Designing a nanobody against a DUF493 domain-containing protein

The target is a DUF493 domain-containing protein from Sphingobacteriaceae.

Target sequence: MSELNNNINIEDIQDGDNNKDFYTNFREKLIAVEKFPSLYKFKFIVKADLEKIAQVKQVFTHASTKYAEKESSGGKYKSITVETFVNNADEVIDYYKEVSKIESVIML

Starting nanobody, numbered sequentially rather than by an antibody scheme: QLQLVESGGGLVQAGGSMRLSCAASRNIEDYLMGWHRQAPGKQRELVAKIGNVGFRSADSVKGRFTISRDNTKNTVYLQMNSLKVEDTAVYYCAADDYEEEEEYWGQGTQVTVSS

Predicted structure:
Amino acid sequence: MSELNNNINIEDIQDGDNNKDFYTNFREKLIAVEKFPSLYKFKFIVKADLEKIAQVKQVFTHASTKYAEKESSGGKYKSITVETFVNNADEVIDYYKEVSKIESVIML
Amino acid sequence: QLQLVESGGGLVQAGGSMRLSCAASRNIEDYLMGWHRQAPGKQRELVAKIGNVGFRSADSVKGRFTISRDNTKNTVYLQMNSLKVEDTAVYYCAADDYEEEEEYWGQGTQVTVSS
Repeated sequence: MSELNNNINIEDIQDGDNNKDFYTNFREKLIAVEKFPSLYKFKFIVKADLEKIAQVKQVFTHASTKYAEKESSGGKYKSITVETFVNNADEVIDYYKEVSKIESVIML
Repeated sequence: QLQLVESGGGLVQAGGSMRLSCAASRNIEDYLMGWHRQAPGKQRELVAKIGNVGFRSADSVKGRFTISRDNTKNTVYLQMNSLKVEDTAVYYCAADDYEEEEEYWGQGTQVTVSS
């Protein structure tokens, strides 16, 4: 299982069009499928490490926020599902940007 | 058990383009998918990884290679542009299942970039 600097994040985009970035395309997709404002679910994979779990949770400060955690079969990882109220697609993107600053968090 | 089969490799001139495909034997929605490569005498290295939300590429290929996925076709792609001789390697498709702590690899496809 790869433990590389494999942070998948929304900011690591290269495209040949050069006039659009990943956020513009992602925003369009979100608006097309989500009806904002809404409760939005995020899913992250981290090492089963209390520090990493706490760092992810610190990003989500809205009072509506709820967590569900599930340990991997061998206990090496945890998936964290975060449900929180968002007003629009930009808030979803802002959450992904903040989580992407955390080393070794995988965004599925 | 997930099976991965790469295709699209071959010989290409420097500066050229090539597209690799990776066909999975079942739905890939729950996997982190990726491309790795191994040049002669070197360790296998990550080229790019892609989830459902975002992706990451190695610095050496940023701006030249684009990873993409089509879950409806159970397929992952690697578009390689502006190819250099140093891109010559066997390219492997990989899938990571972090919940089951399993990884799956294809057999590899050779890419050779001539000057």

However plausible they seem, the structures and binding effects described here are computed, not measured.

1. What happens when the binder has phenylalanine in place of Tyr98, threonine in place of Glu101 and aspartate in place of Glu103? The modelled interaction gets far weaker, so the starting sequence remains the baseline, the best design so far. In that sequence, Glu101 hydrogen-bonds to the target's Ser72 and the backbone of Gly74, Gly75 and Lys76, a network that threonine may be too short to sustain. The new design cannot be placed reliably on the target, so its contacts are unknown.

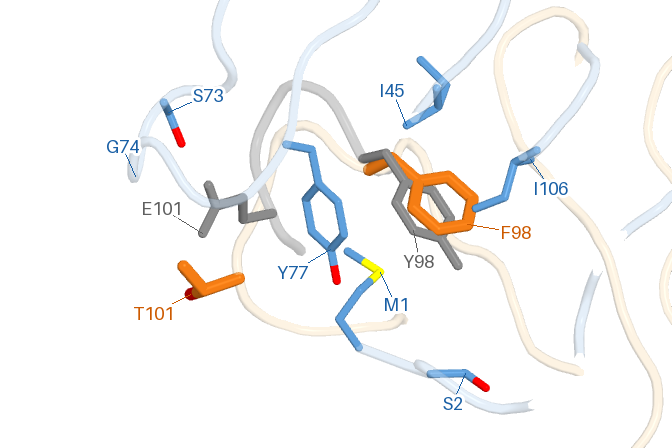
Phenylalanine in place of Tyr98 and threonine in place of Glu101, overlaid on the earlier pose near target Ile45, Gly74 and Tyr77, with old side chains gray, new ones orange and target residues blue. Dashes in these pictures mark polar contacts in a single prediction; the text goes by what most predictions agree on, which may be fewer bonds.

2. What about leucine in place of Tyr31 and arginine in place of Glu103? This design scores above the baseline and replaces it. The binder shifts, and its residue 103 trades a hydrogen bond to the backbone of target Met1 for contact with Asn6. Binder Val53 and Phe55 gain backbone hydrogen bonds to target Asn18. Leu31 only grazes target Leu108, which hints that arginine matters more, though neither substitution is tested alone.

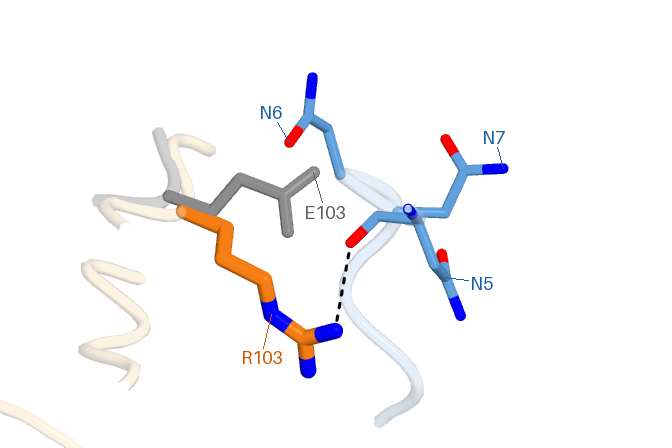
Arginine in place of Glu103 near target Asn5, Asn6 and Asn7, with the old binder overlaid on the new pose.

3. How does the binder fare with arginine in place of Leu31, tryptophan in place of Tyr98 and histidine in place of Arg103? The combination is expected to hurt and is dropped. Tyr98 lies against target Ile8, Ile45, Tyr77 and Ile106. Tryptophan, perhaps too bulky for that patch, keeps only Ile45 and meets more polar neighbours as the binder moves. His103 has no lasting target contact.

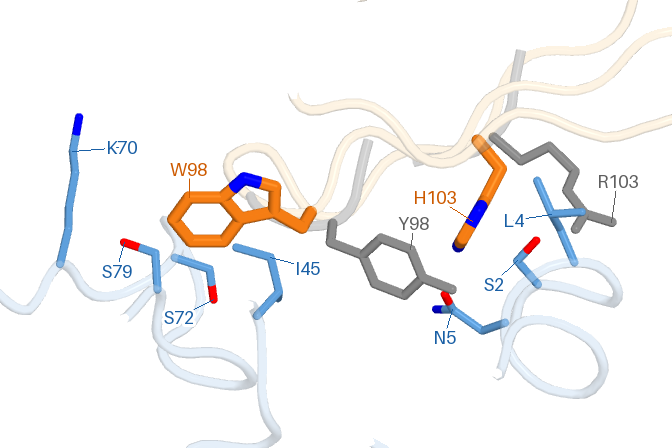
Tryptophan in place of Tyr98 and histidine in place of Arg103, with target Asn5, Ile45, Lys70 and Ser72.

4. What follows from threonine in place of Val53, phenylalanine in place of Asp96 and histidine in place of Glu99? Predicted affinity falls sharply, and the baseline stays. Valine nestles among target Phe22, Phe26, Tyr96 and Met107, whereas the similarly sized but polar threonine only hydrogen-bonds to the Met107 backbone. His99 also loses glutamate's salt bridge to target Lys70. Either loss could be costly.

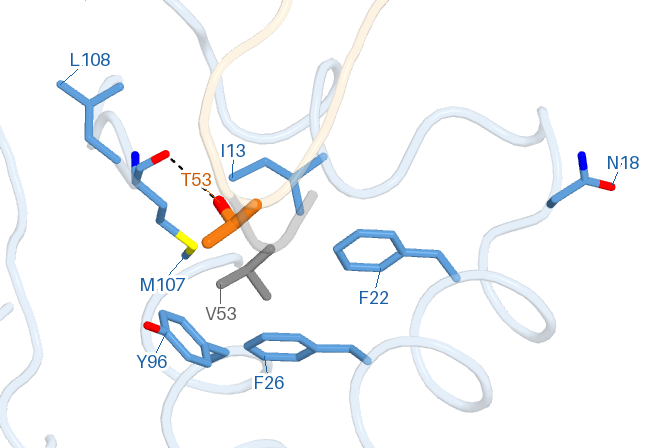
Threonine in place of Val53, with target Phe22, Phe26, Tyr96 and Met107.

5. What do isoleucine in place of Val53 and phenylalanine in place of Tyr98 do? They are expected to reduce affinity, so the design is set aside. Isoleucine keeps valine's hydrophobic partners but loses the backbone hydrogen bond to target Asn18. Phenylalanine keeps tyrosine's partners and adds target Ile10. These small differences do not clearly explain the decline.

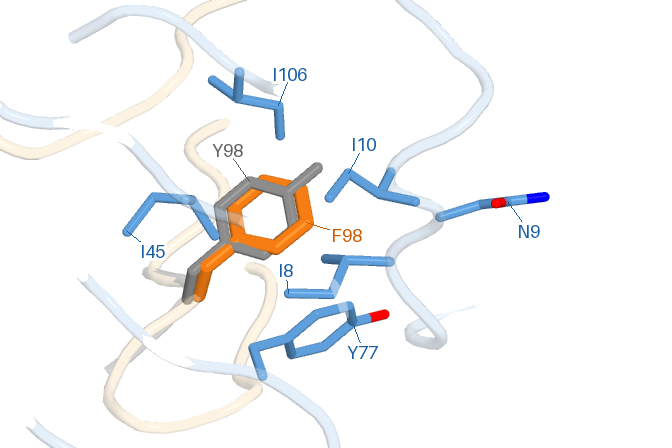
Phenylalanine in place of Tyr98, with target Ile8, Ile10, Ile45, Tyr77 and Ile106.

6. How do leucine in place of Asn52, phenylalanine in place of Tyr98 and arginine in place of Glu102 work together? The modelled interaction gets stronger, and all three enter the baseline. Leu52 retains contact with target Leu108 and adds a backbone hydrogen bond to Met107. Phe98 again reaches target Ile10, while Arg102 only brushes the surface. Since Phe98 also appears in the previous design, the accompanying substitutions seem to decide the difference.

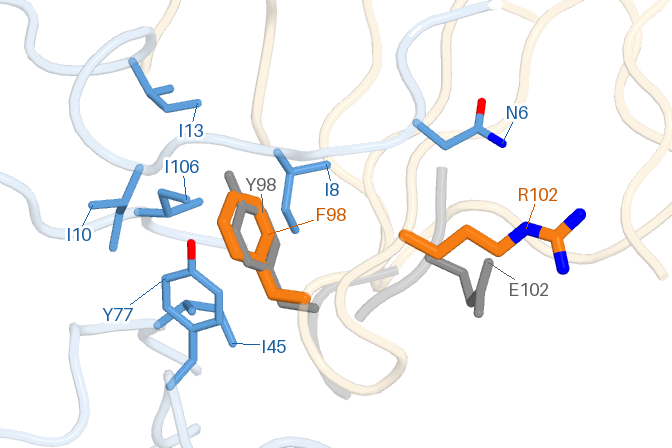
Phenylalanine in place of Tyr98 and arginine in place of Glu102, with target Asn6, Ile8, Ile10 and Tyr77.

7. What is the effect of alanine in place of Gly51 and lysine in place of Arg56? The pair is expected to help, and both are carried forward. Lys56 rests against target Ile13, whereas arginine hydrogen-bonds to the backbone of target Gln14. Ala51 adds faint contacts with target Ile13 and Ile106. A closer nonpolar fit around Ile13 may be the benefit, but neither substitution can be credited separately.

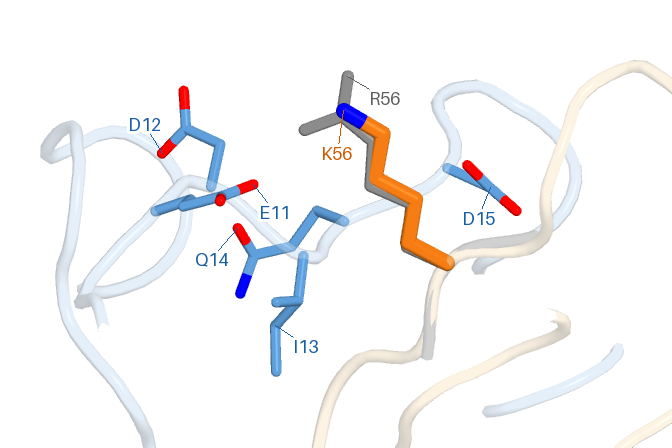
Lysine in place of Arg56, with target Ile13, Gln14 and Asp15.

8. What comes of aspartate in place of Leu52 and phenylalanine in place of Lys56? The design scores far below the baseline and is discarded. It has no dependable modelled position, so any explanation rests on the old contacts. Leu52 touches target Phe26 and Leu108, oily neighbours that would probably accommodate a charged aspartate poorly.

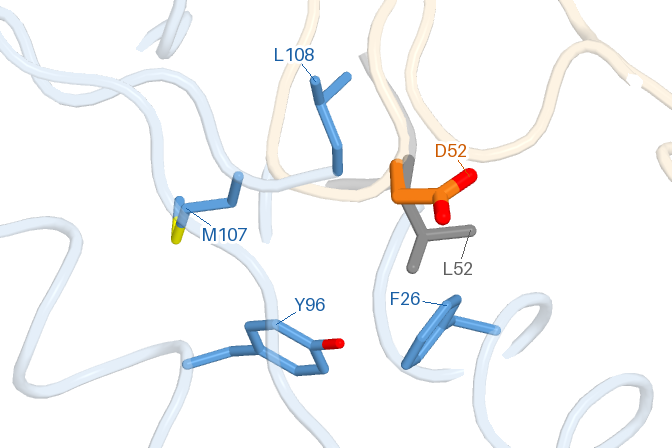
Aspartate in place of Leu52, overlaid on the earlier pose near target Phe26, Met107 and Leu108.

9. And methionine in place of Leu31 with histidine in place of Lys56? Predicted affinity is about the same, leaving the baseline as it is. Methionine, like leucine, only skims target Leu108. His56 keeps the contact with target Ile13 and adds a hydrogen bond to Asp15. An exposed hydrogen bond often yields little, because it replaces bonds to water.

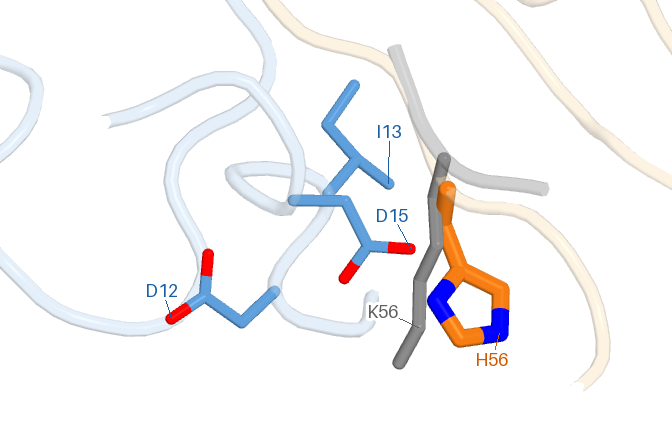
Histidine in place of Lys56, with target Asp12, Ile13 and Asp15.

10. Where do aspartate in place of Glu29 and alanine in place of Glu100 leave the design? It scores roughly level with the baseline, and neither is adopted. Binder residue 29 stays at the fringe of the interface. Residue 100 hydrogen-bonds to target Ser73 through its own backbone, which alanine also supplies, so the glutamate side chain appears dispensable.

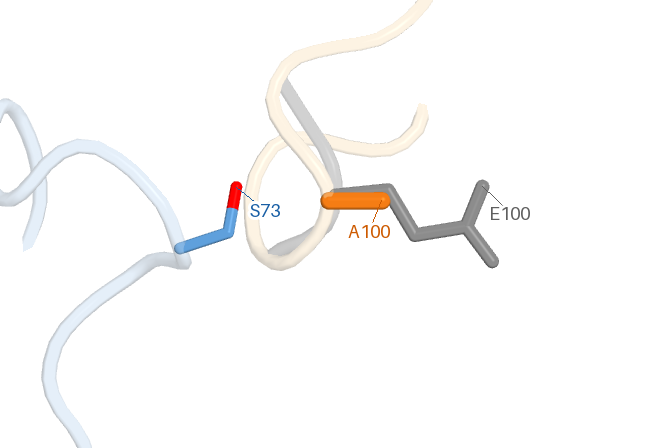
Alanine in place of Glu100, with target Ser73.

11. What happens with isoleucine in place of Gly54 and arginine in place of Glu101? They are expected to hurt greatly, so the baseline holds. Arginine reaches the backbone of target Ser73 but gives up glutamate's hydrogen bonds to Ser72, Gly74, Gly75 and Lys76. That loop probably needs a hydrogen-bond acceptor, and arginine's side chain is a donor. Ile54 makes only glancing contacts, but its neighbour Val53 loses its backbone bond to target Met107, so both substitutions may contribute.

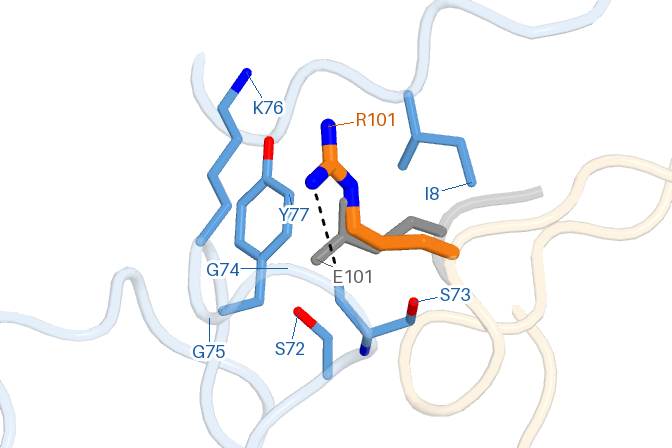
Arginine in place of Glu101, with the target stretch from Ser72 to Tyr77.

12. How about methionine in place of Val53, serine in place of Glu100 and tryptophan in place of Glu101? The modelled interaction gets much weaker, and none is kept. Met53 preserves valine's contacts, but Ser100 lets go of target Ser73. Trp101 loses the hydrogen bonds to the target loop and reaches target Leu4, Glu71 and Lys78 as the binder shifts. The new contacts apparently cannot make up for the old network.

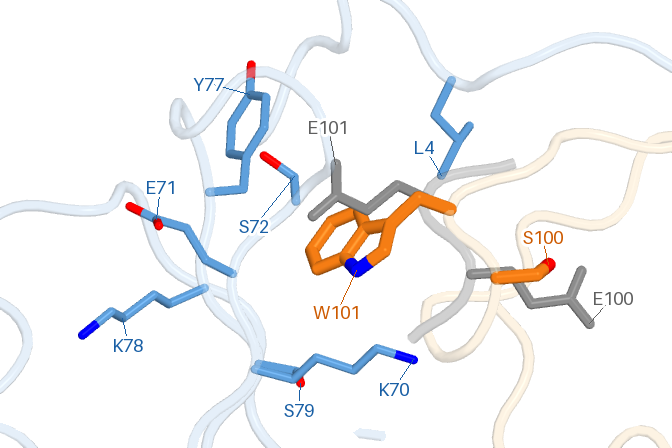
Tryptophan in place of Glu101 and serine in place of Glu100 near target Leu4, Ser72 and Tyr77, with the old binder overlaid on the new pose.

13. What results from methionine in place of Phe55, tyrosine in place of Glu101 and tryptophan in place of Arg102? This design scores far below the baseline, which stays. No trustworthy arrangement of the complex emerges. In the baseline, Phe55 bonds to target Ile13 through its backbone and Arg102 hardly reaches target Ile8, so Glu101 seems to have the most side-chain interactions to lose.

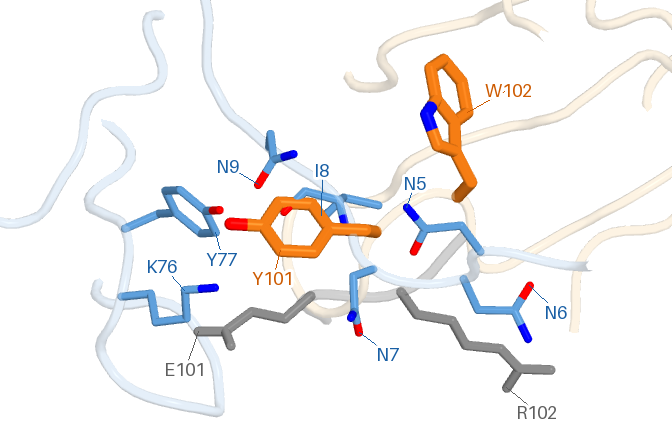
Tyrosine in place of Glu101 and tryptophan in place of Arg102, overlaid on the earlier pose near target Ile8, Lys76 and Tyr77.

14. What if the binder has leucine in place of Ala51, tyrosine in place of Glu101 and leucine in place of Arg103? The set is expected to reduce affinity greatly and is dropped. The binder's placement is again uncertain. Besides removing glutamate from the target loop, the design removes an arginine that touches target Asn6 and hydrogen-bonds to the Asn5 backbone. Leu51 might also crowd the interface.

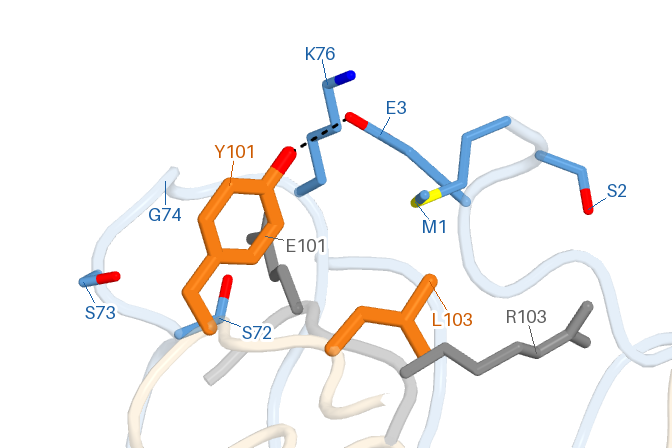
Tyrosine in place of Glu101 and leucine in place of Arg103, with target Met1, Ser72, Gly74 and Lys76.

15. How do lysine in place of Val53 and tyrosine in place of Phe98 compare with the baseline? They score far below it and are not retained. Tyr98 keeps most of phenylalanine's contacts. Lys53 loses target Phe22 and Tyr23, while binder Leu52 loses target Phe26 and its backbone bond to Met107. A charge in this hydrophobic patch is a plausible cause, though it is not isolated.

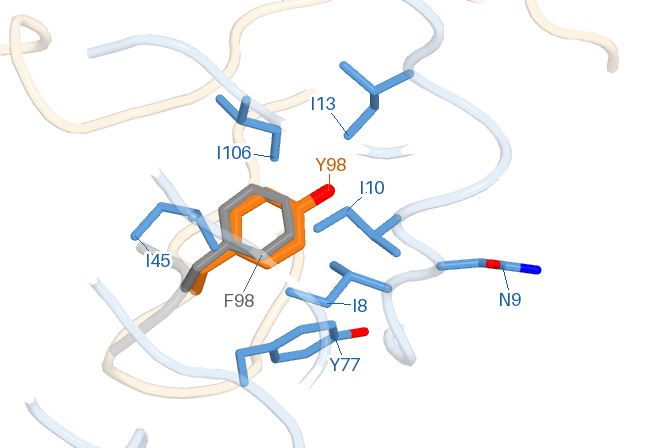
Tyrosine in place of Phe98, with target Ile8, Ile10, Ile13, Ile45 and Tyr77.

16. What do lysine in place of Leu52 and glutamate in place of Arg103 bring? The modelled interaction gets weaker, and the baseline is unchanged. Lys52 still touches target Phe26 and Leu108 but lacks the backbone bond to Met107. Glu103 turns from target Asn5 and Asn6 to Met1, and the binder shifts, drawing its Asp96 and Phe98 away from target Ile8. Either substitution could be responsible.

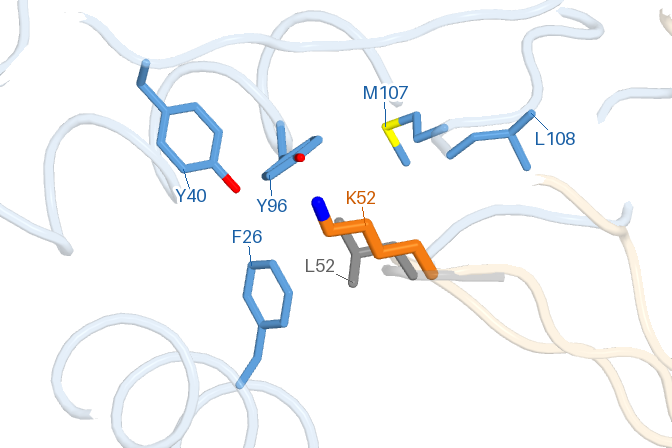
Lysine in place of Leu52, with target Phe26, Met107 and Leu108.

The best overall is design 7, which is predicted to bind far more strongly than the starting nanobody. It carries the new residues Leu31, Ala51, Leu52, Lys56, Phe98, Arg102 and Arg103.

Final sequence: QLQLVESGGGLVQAGGSMRLSCAASRNIEDLLMGWHRQAPGKQRELVAKIALVGFKSADSVKGRFTISRDNTKNTVYLQMNSLKVEDTAVYYCAADDFEEERRYWGQGTQVTVSS

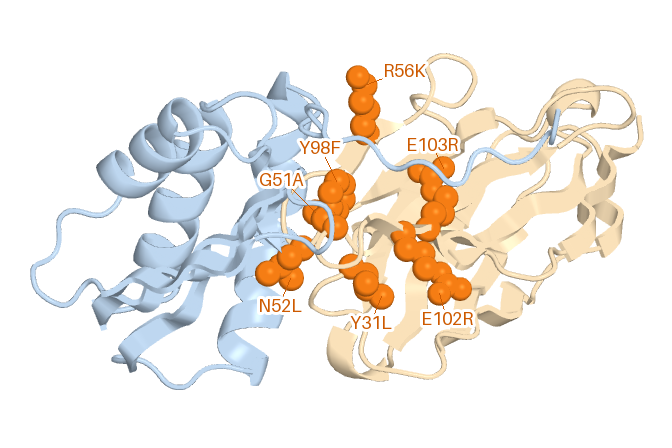
The whole final complex, with the target pale blue, the binder pale orange and side chains that differ from the start as orange spheres.

What does this target want from a binder? Because substitutions always come in groups here, preferences at single positions are inferences. The predictions favor glutamate at binder position 101, hydrogen-bonded to the target loop from Ser72 to Lys76; every design that replaces it scores far lower. They also favor a compact, nonpolar valine at 53 against target Phe22, Tyr23, Phe26 and Tyr96, with leucine at 52 and both backbones bonded to target Met107.

At binder position 98, phenylalanine suits the modelled patch of target isoleucines and Tyr77, though its advantage over tyrosine is unproven. Around this core, the favored design has Glu99 pairing with target Lys43 and Lys70, and Arg103 beside target Asn5 and Asn6. Binder positions 29, 31, 56 and 100 appear to tolerate some variation. The predictions argue against charge at 52, polar or larger side chains at 53, tryptophan at 98 and, most consistently, giving up Glu101.